The target is a bacterial TfoX N-terminal domain-containing protein.

Target sequence: MARDAGLEAMVNDALRGQPGLITKAMFGGWVWMQHGNLLCGAKTDSLLVRLGKDNVAWALELPGVTAMMSGTRPMRGWVRASAEAYGGGATFDPLIAGALAFVATLPRK

Starting nanobody, numbered sequentially along the chain: QVQLQESGGGLVQAGGSLRLSCAVSGISASRIIGYWYRQAPGKQRELVAIITTDGGTIYADSAKGRFTISRDNTKNTVYLQMDNLKPEDTAVYYCNALVDRRSYWGQGTQVTVSS

Folding the sequences together gives this model.
């Protein structure tokens, strides 16, 4: 079981009022989609953030932020933030902002 | 208590310019990630521009080259300069702030671009 209700509440607060949101089970946790595109996800001690392949480097320099893995392969354009990273707004907020910015570049589905 | 108030909307002819203001109270504008969204009749809100706490800017494709987001910390205000306006820019424009993992919204200001 990988759902994290506390982290989900933090994401819901940060996305309040955002258009086109749908949520569902994915990645062993809970994901937010905006206009049909994956935006971010939450599971136990992991915030999963879609930044796009050209926009992950700054995030990977932050403490508690690593490449998101699918098995042994990194998922290009995604990062995982542990509670060390998402526990403060100084890291959490720019990660969410980056996801919103990236998804805004994608075709609506 | 964080509050956002937009101003500067109005009626303008195509090709014209407007500058929208988002007055921030209850927190320093230097601490927010600021956003402009817009909502045309019958459509959902859509992102226009983002300004990060360190001053970085990101624009939706529809805004690139025509709109500029900025922040004046001495006036505690986020701005959207809109140039070369087109009828499809007609919408209610909303200021939005993300700070300390919470999102805040203004009430919106109407922009109407006539042909």

All structures and effects on binding described here are computed, not measured.

## Ser103Thr

In the binder's CDR3, Ser103 rests against target Ala14 and hydrogen-bonds to Asp13 and Arg16, largely through backbone atoms. What does the extra methyl group of Ser103Thr do?

Predicted affinity is much lower. The mutant cannot be placed reliably on the target, perhaps because a branched side chain crowds the closely paired backbones.

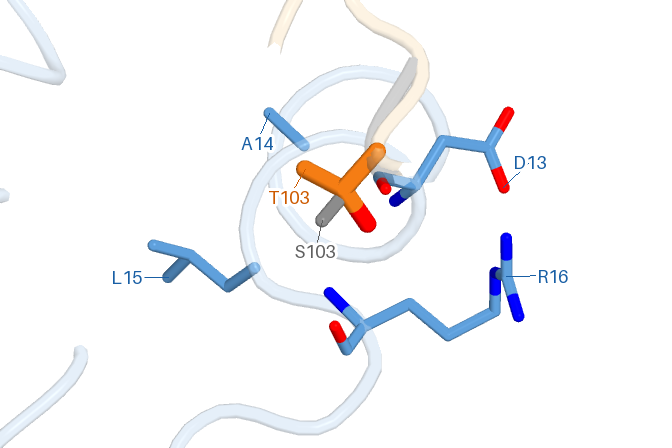
Ser103Thr overlaid on the earlier pose near target Asp13, Ala14 and Arg16, with the old side chain gray, the new one orange and target residues blue. The close-ups each come from a single predicted structure, whose polar contacts are dashed; only those that persist from model to model count as bonds in the text.

## Gly56Leu

Gly56, in CDR2, has no lasting contact with the target. Does Gly56Leu make a difference?

Predicted affinity is probably lower. Leucine finds no partner either, so the contacts offer no explanation.

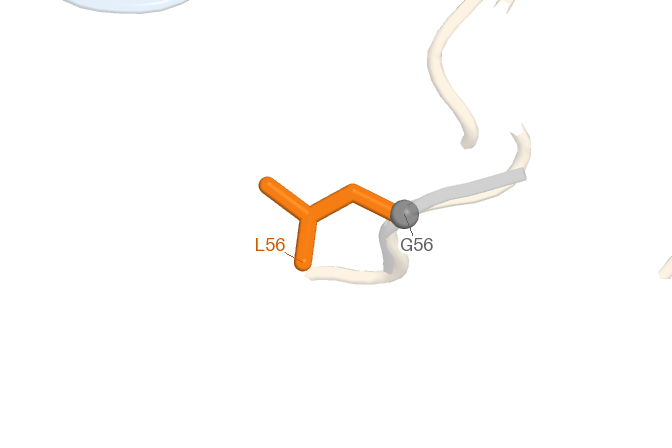
Gly56Leu, with no target residue near enough to draw.

## Ser103Ile

Can Ser103Ile put a hydrophobic side chain to use where serine meets target Asp13, Ala14 and Arg16?

This mutant is predicted to bind far worse, and no dependable complex emerges. Isoleucine branches like threonine and may crowd the same spot.

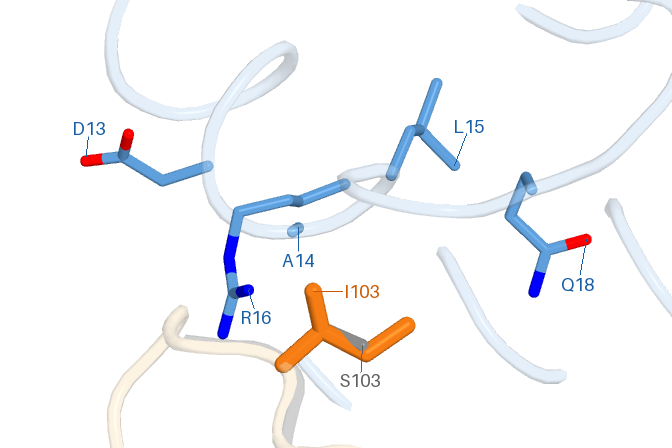
Ser103Ile overlaid on the earlier pose beside target residues Asp13 to Arg16 and Gln18.

## Tyr35Val

The binder's Tyr35, in CDR1, leans on target Leu100. What happens when Tyr35Val trades the ring for a short branch?

Predicted affinity is lower. The nanobody takes up a different pose, in which Val35 has no stable partner. The lost contact alone need not be the cause.

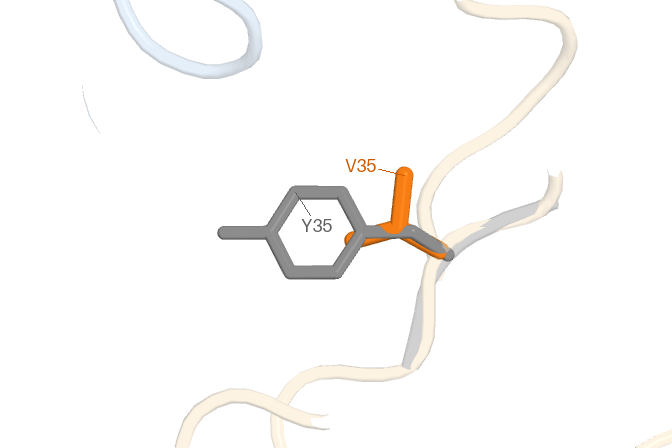
Tyr35Val, with the old binder overlaid on the new pose and no target residue close enough to show.

## Ser103Met

Methionine is flexible and unbranched. How does Ser103Met fare in serine's place against target Asp13, Ala14 and Arg16?

Again predicted affinity is much lower, and the binding mode is uncertain. Size, and not just branching, seems to be the obstacle.

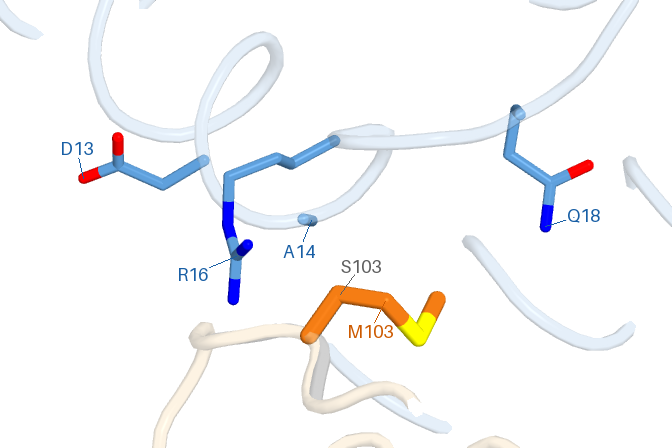
Ser103Met overlaid on the earlier pose near target Asp13, Ala14, Arg16 and Gln18.

## Asn96His and Ser103Gly

In CDR3, Asn96 only grazes target Gln18, while Ser103 lies along Asp13, Ala14 and Arg16. What do Asn96His and Ser103Gly do together?

The pair is predicted to bind better, and this mutant becomes the running best. His96 hydrogen-bonds to Gln18, although binder Tyr37 stops packing against that residue. Gly103 gives up the Ala14 contact but keeps backbone bonds to Asp13 and Arg16. The new bond or the extra room could help, but neither substitution is tested alone.

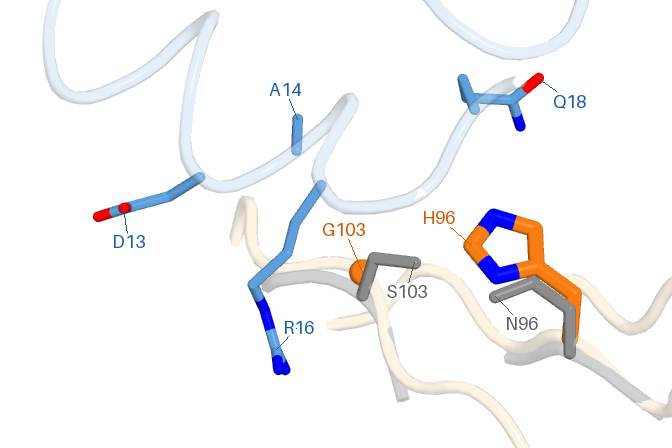
Asn96His and Ser103Gly with target Asp13, Ala14, Arg16 and Gln18.

## Gly103Thr

Gly103 holds target Asp13 and Arg16 through its backbone. With His96 present, what is the effect of Gly103Thr?

Predicted affinity is far lower than for the running best, and the model finds no convincing fit. Space here apparently remains tight.

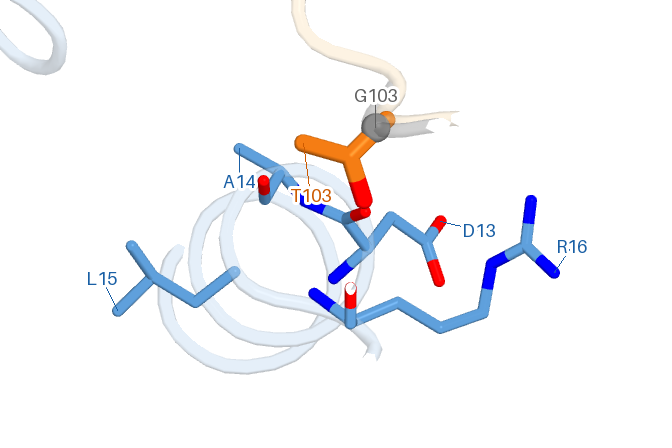
Gly103Thr overlaid on the earlier pose beside target residues Asp13 to Arg16.

## Arg101Val

In CDR3, Arg101 lies against target Phe92 and hydrogen-bonds to the backbone of Tyr86 and Gly87, while its own backbone bonds to Ala14 and Asp93. What follows from Arg101Val?

The mutant is predicted to bind much worse and has no reliable pose. Valine lacks arginine's reach and its hydrogen-bond donors, and both plausibly matter.

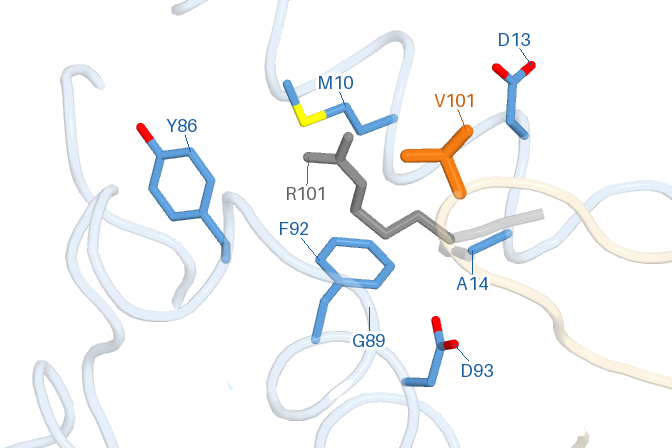
Arg101Val overlaid on the earlier pose among target residues including Tyr86, Phe92 and Asp93.

## Tyr35Phe

Tyr35Phe takes only the hydroxyl from the side chain that meets target Leu100. How much does that matter?

Predicted affinity is much lower, with the nanobody's placement left unresolved. Tyrosine shows no hydrogen bond to the target, so its contacts do not account for this.

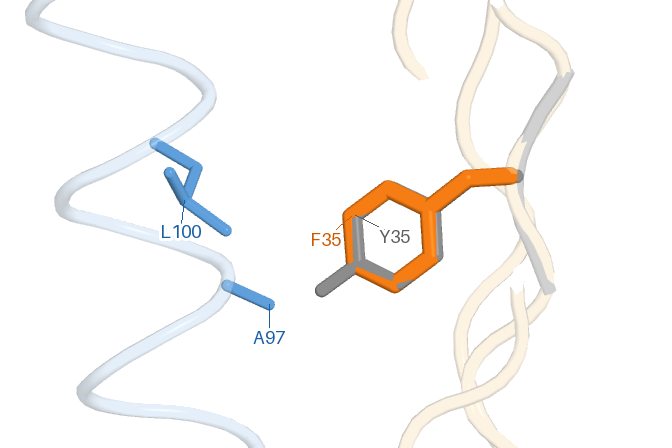
Tyr35Phe overlaid on the earlier pose near target Ala97 and Leu100.

## Ile58Phe and Gly103Thr

Ile58, in CDR2, touches target Ala101, and Gly103 bonds to Asp13 and Arg16. What comes of combining Ile58Phe with Gly103Thr?

The combination is predicted to bind worse than the running best. In an altered pose, Phe58 meets target Trp58, Ala97 and Gly98, and Thr103 merely brushes Ala90. Threonine, very costly on its own, is the likelier cause.

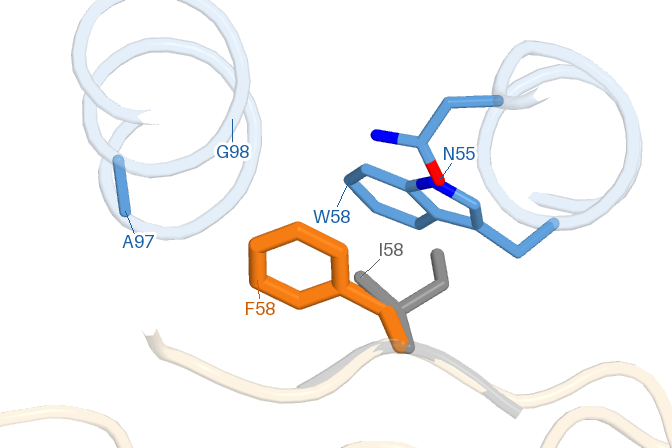
Ile58Phe near target Asn55, Trp58, Ala97 and Gly98, with the old binder overlaid on the new pose.

## Arg101Asn

Asparagine can donate hydrogen bonds too. With Arg101Asn, can it stand in for arginine at target Tyr86, Gly87 and Phe92?

Predicted affinity is far lower, and no trustworthy complex forms. Polarity without length seems insufficient.

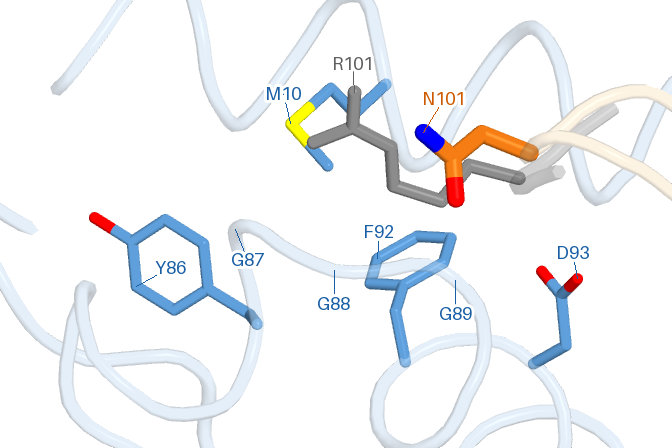
Arg101Asn with target Met10, Tyr86 to Gly89, Phe92 and Asp93.

## Arg101Phe

Arg101 both touches target Phe92 and bonds to Tyr86 and Gly87. How does the aromatic ring of Arg101Phe suit this site?

This mutant too is predicted to bind much worse, without a settled pose. The three replacements together suggest that the site needs a long side chain with a hydrogen-bonding tip.

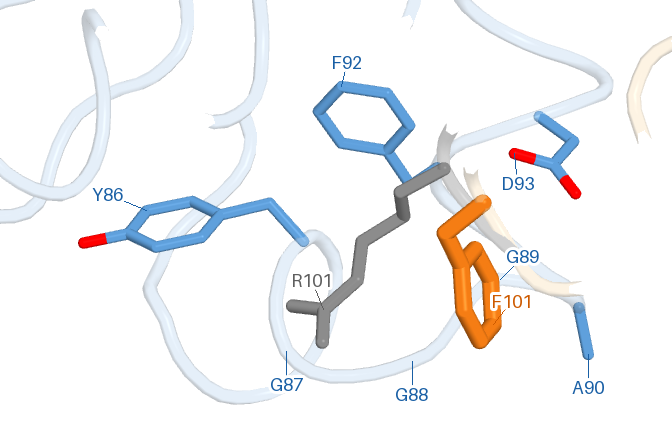
Arg101Phe overlaid on the earlier pose near target Tyr86 to Ala90, Phe92 and Asp93.

## Ile50Trp and Ile58Arg

The CDR2 residues Ile50 and Ile58 both rest on target Ala101. What if Ile50Trp and Ile58Arg enlarge them together?

Predicted affinity is much lower, and the arrangement of the complex is unclear. Tryptophan may be too bulky, or arginine's charge may be ill suited to a nonpolar patch, but the two effects cannot be separated.

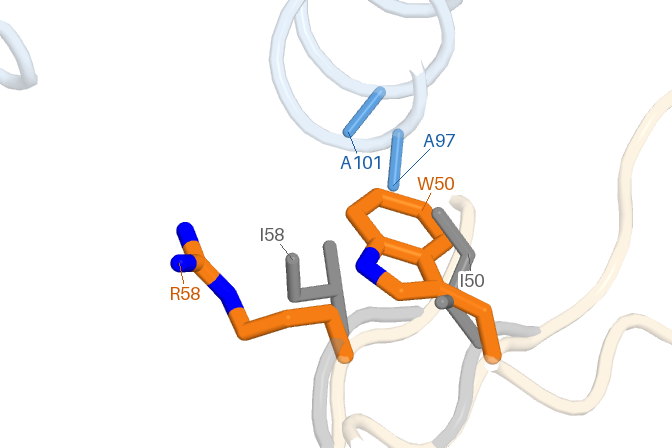
Ile50Trp and Ile58Arg overlaid on the earlier pose near target Ala97 and Ala101.

## Ile58Leu and Gly103Thr

Ile58Leu reshapes the side chain at target Ala101, while Gly103Thr adds one beside Asp13 and Arg16. How does this pairing do?

It is predicted to bind far worse, and the model cannot settle on a complex. Gly103Thr alone does the same, so we learn little about leucine.

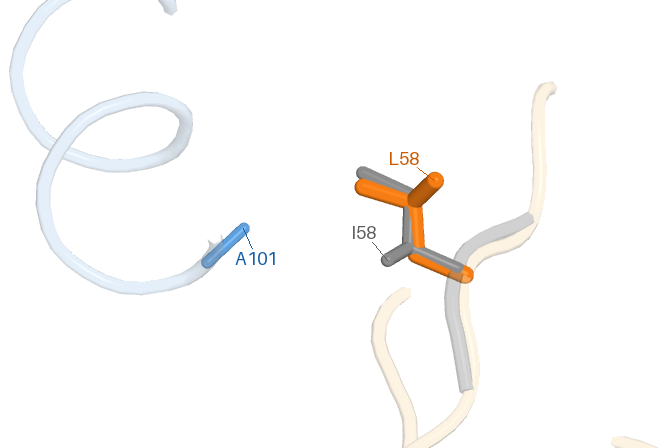
Ile58Leu overlaid on the earlier pose beside target Ala101.

## Tyr35Gly

What happens when Tyr35Gly removes the whole side chain that touches target Leu100?

Predicted affinity is much higher, and the mutant becomes the running best, keeping His96 and Gly103. Gly35 makes no lasting target contact. Binder Tyr37 packs against Gln18 again, while His96 loses its bond to it. Glycine may let neighboring residues settle more closely, but the contacts do not explain why it helps when valine and phenylalanine both hurt.

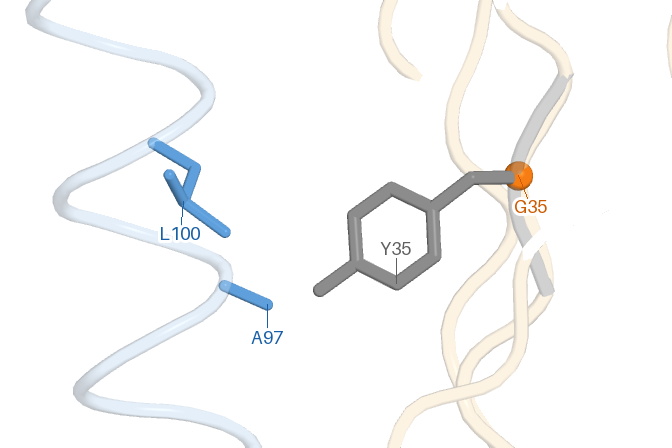
Tyr35Gly near target Ala97 and Leu100.

## Ile58Phe

Ile58 still touches target Ala101. What does Ile58Phe do with glycine at binder positions 35 and 103?

The mutant is predicted to bind better and takes over as the running best. Phe58 covers target Ala101, Ala104 and Thr105, and binder Arg101 gains a contact with Gly88. The broad ring likely suits a helix face of small side chains. Its earlier showing came with Thr103 and Tyr35, so context seems to matter.

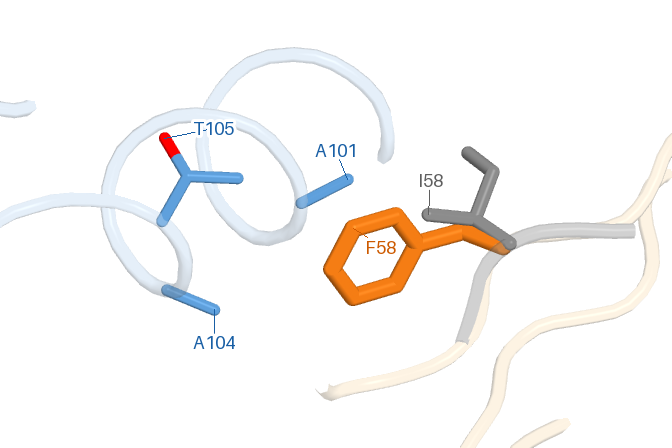
Ile58Phe with target Ala101, Ala104 and Thr105.

## What the target wants

The best design overall carries Tyr35Gly, Ile58Phe, Asn96His and Ser103Gly. It has a confidently modelled interface and is predicted to bind far better than the starting nanobody.

Its sequence: QVQLQESGGGLVQAGGSLRLSCAVSGISASRIIGGWYRQAPGKQRELVAIITTDGGTFYADSAKGRFTISRDNTKNTVYLQMDNLKPEDTAVYYCHALVDRRGYWGQGTQVTVSS

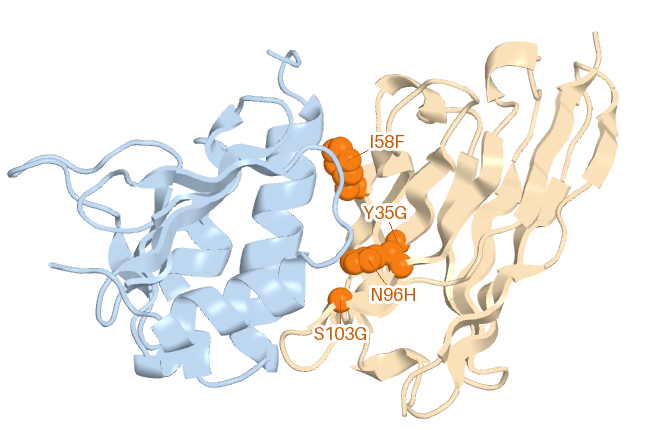
The whole final complex, with the target pale blue, the binder pale orange and the side chains that differ from the start as orange spheres.

The predictions favor a CDR3 anchored by Arg101, which reaches the backbone of target Tyr86 and Gly87 and lies against Met10, Gly88 and Phe92. They also favor glycine, or at most serine, at binder position 103, where the backbone pairs with target Asp13. His96 is retained, though its own contribution is unproven.

Along the target helix from Asp93 to Thr105, the models favor nonpolar cover from binder Ile33, Leu47, Ile50, Leu98 and the ring of Phe58, with glycine at position 35. Binder Tyr37 and Trp105 hold the target loop from Arg16 to Gln18, and Gln44 bonds to target His35. Many of these contacts are never varied, so their side-chain preferences remain open.

The changes to avoid in the binder, by these predictions, are anything larger than serine at 103, replacing Arg101, valine or phenylalanine at 35, Trp50 together with Arg58, and probably leucine at 56.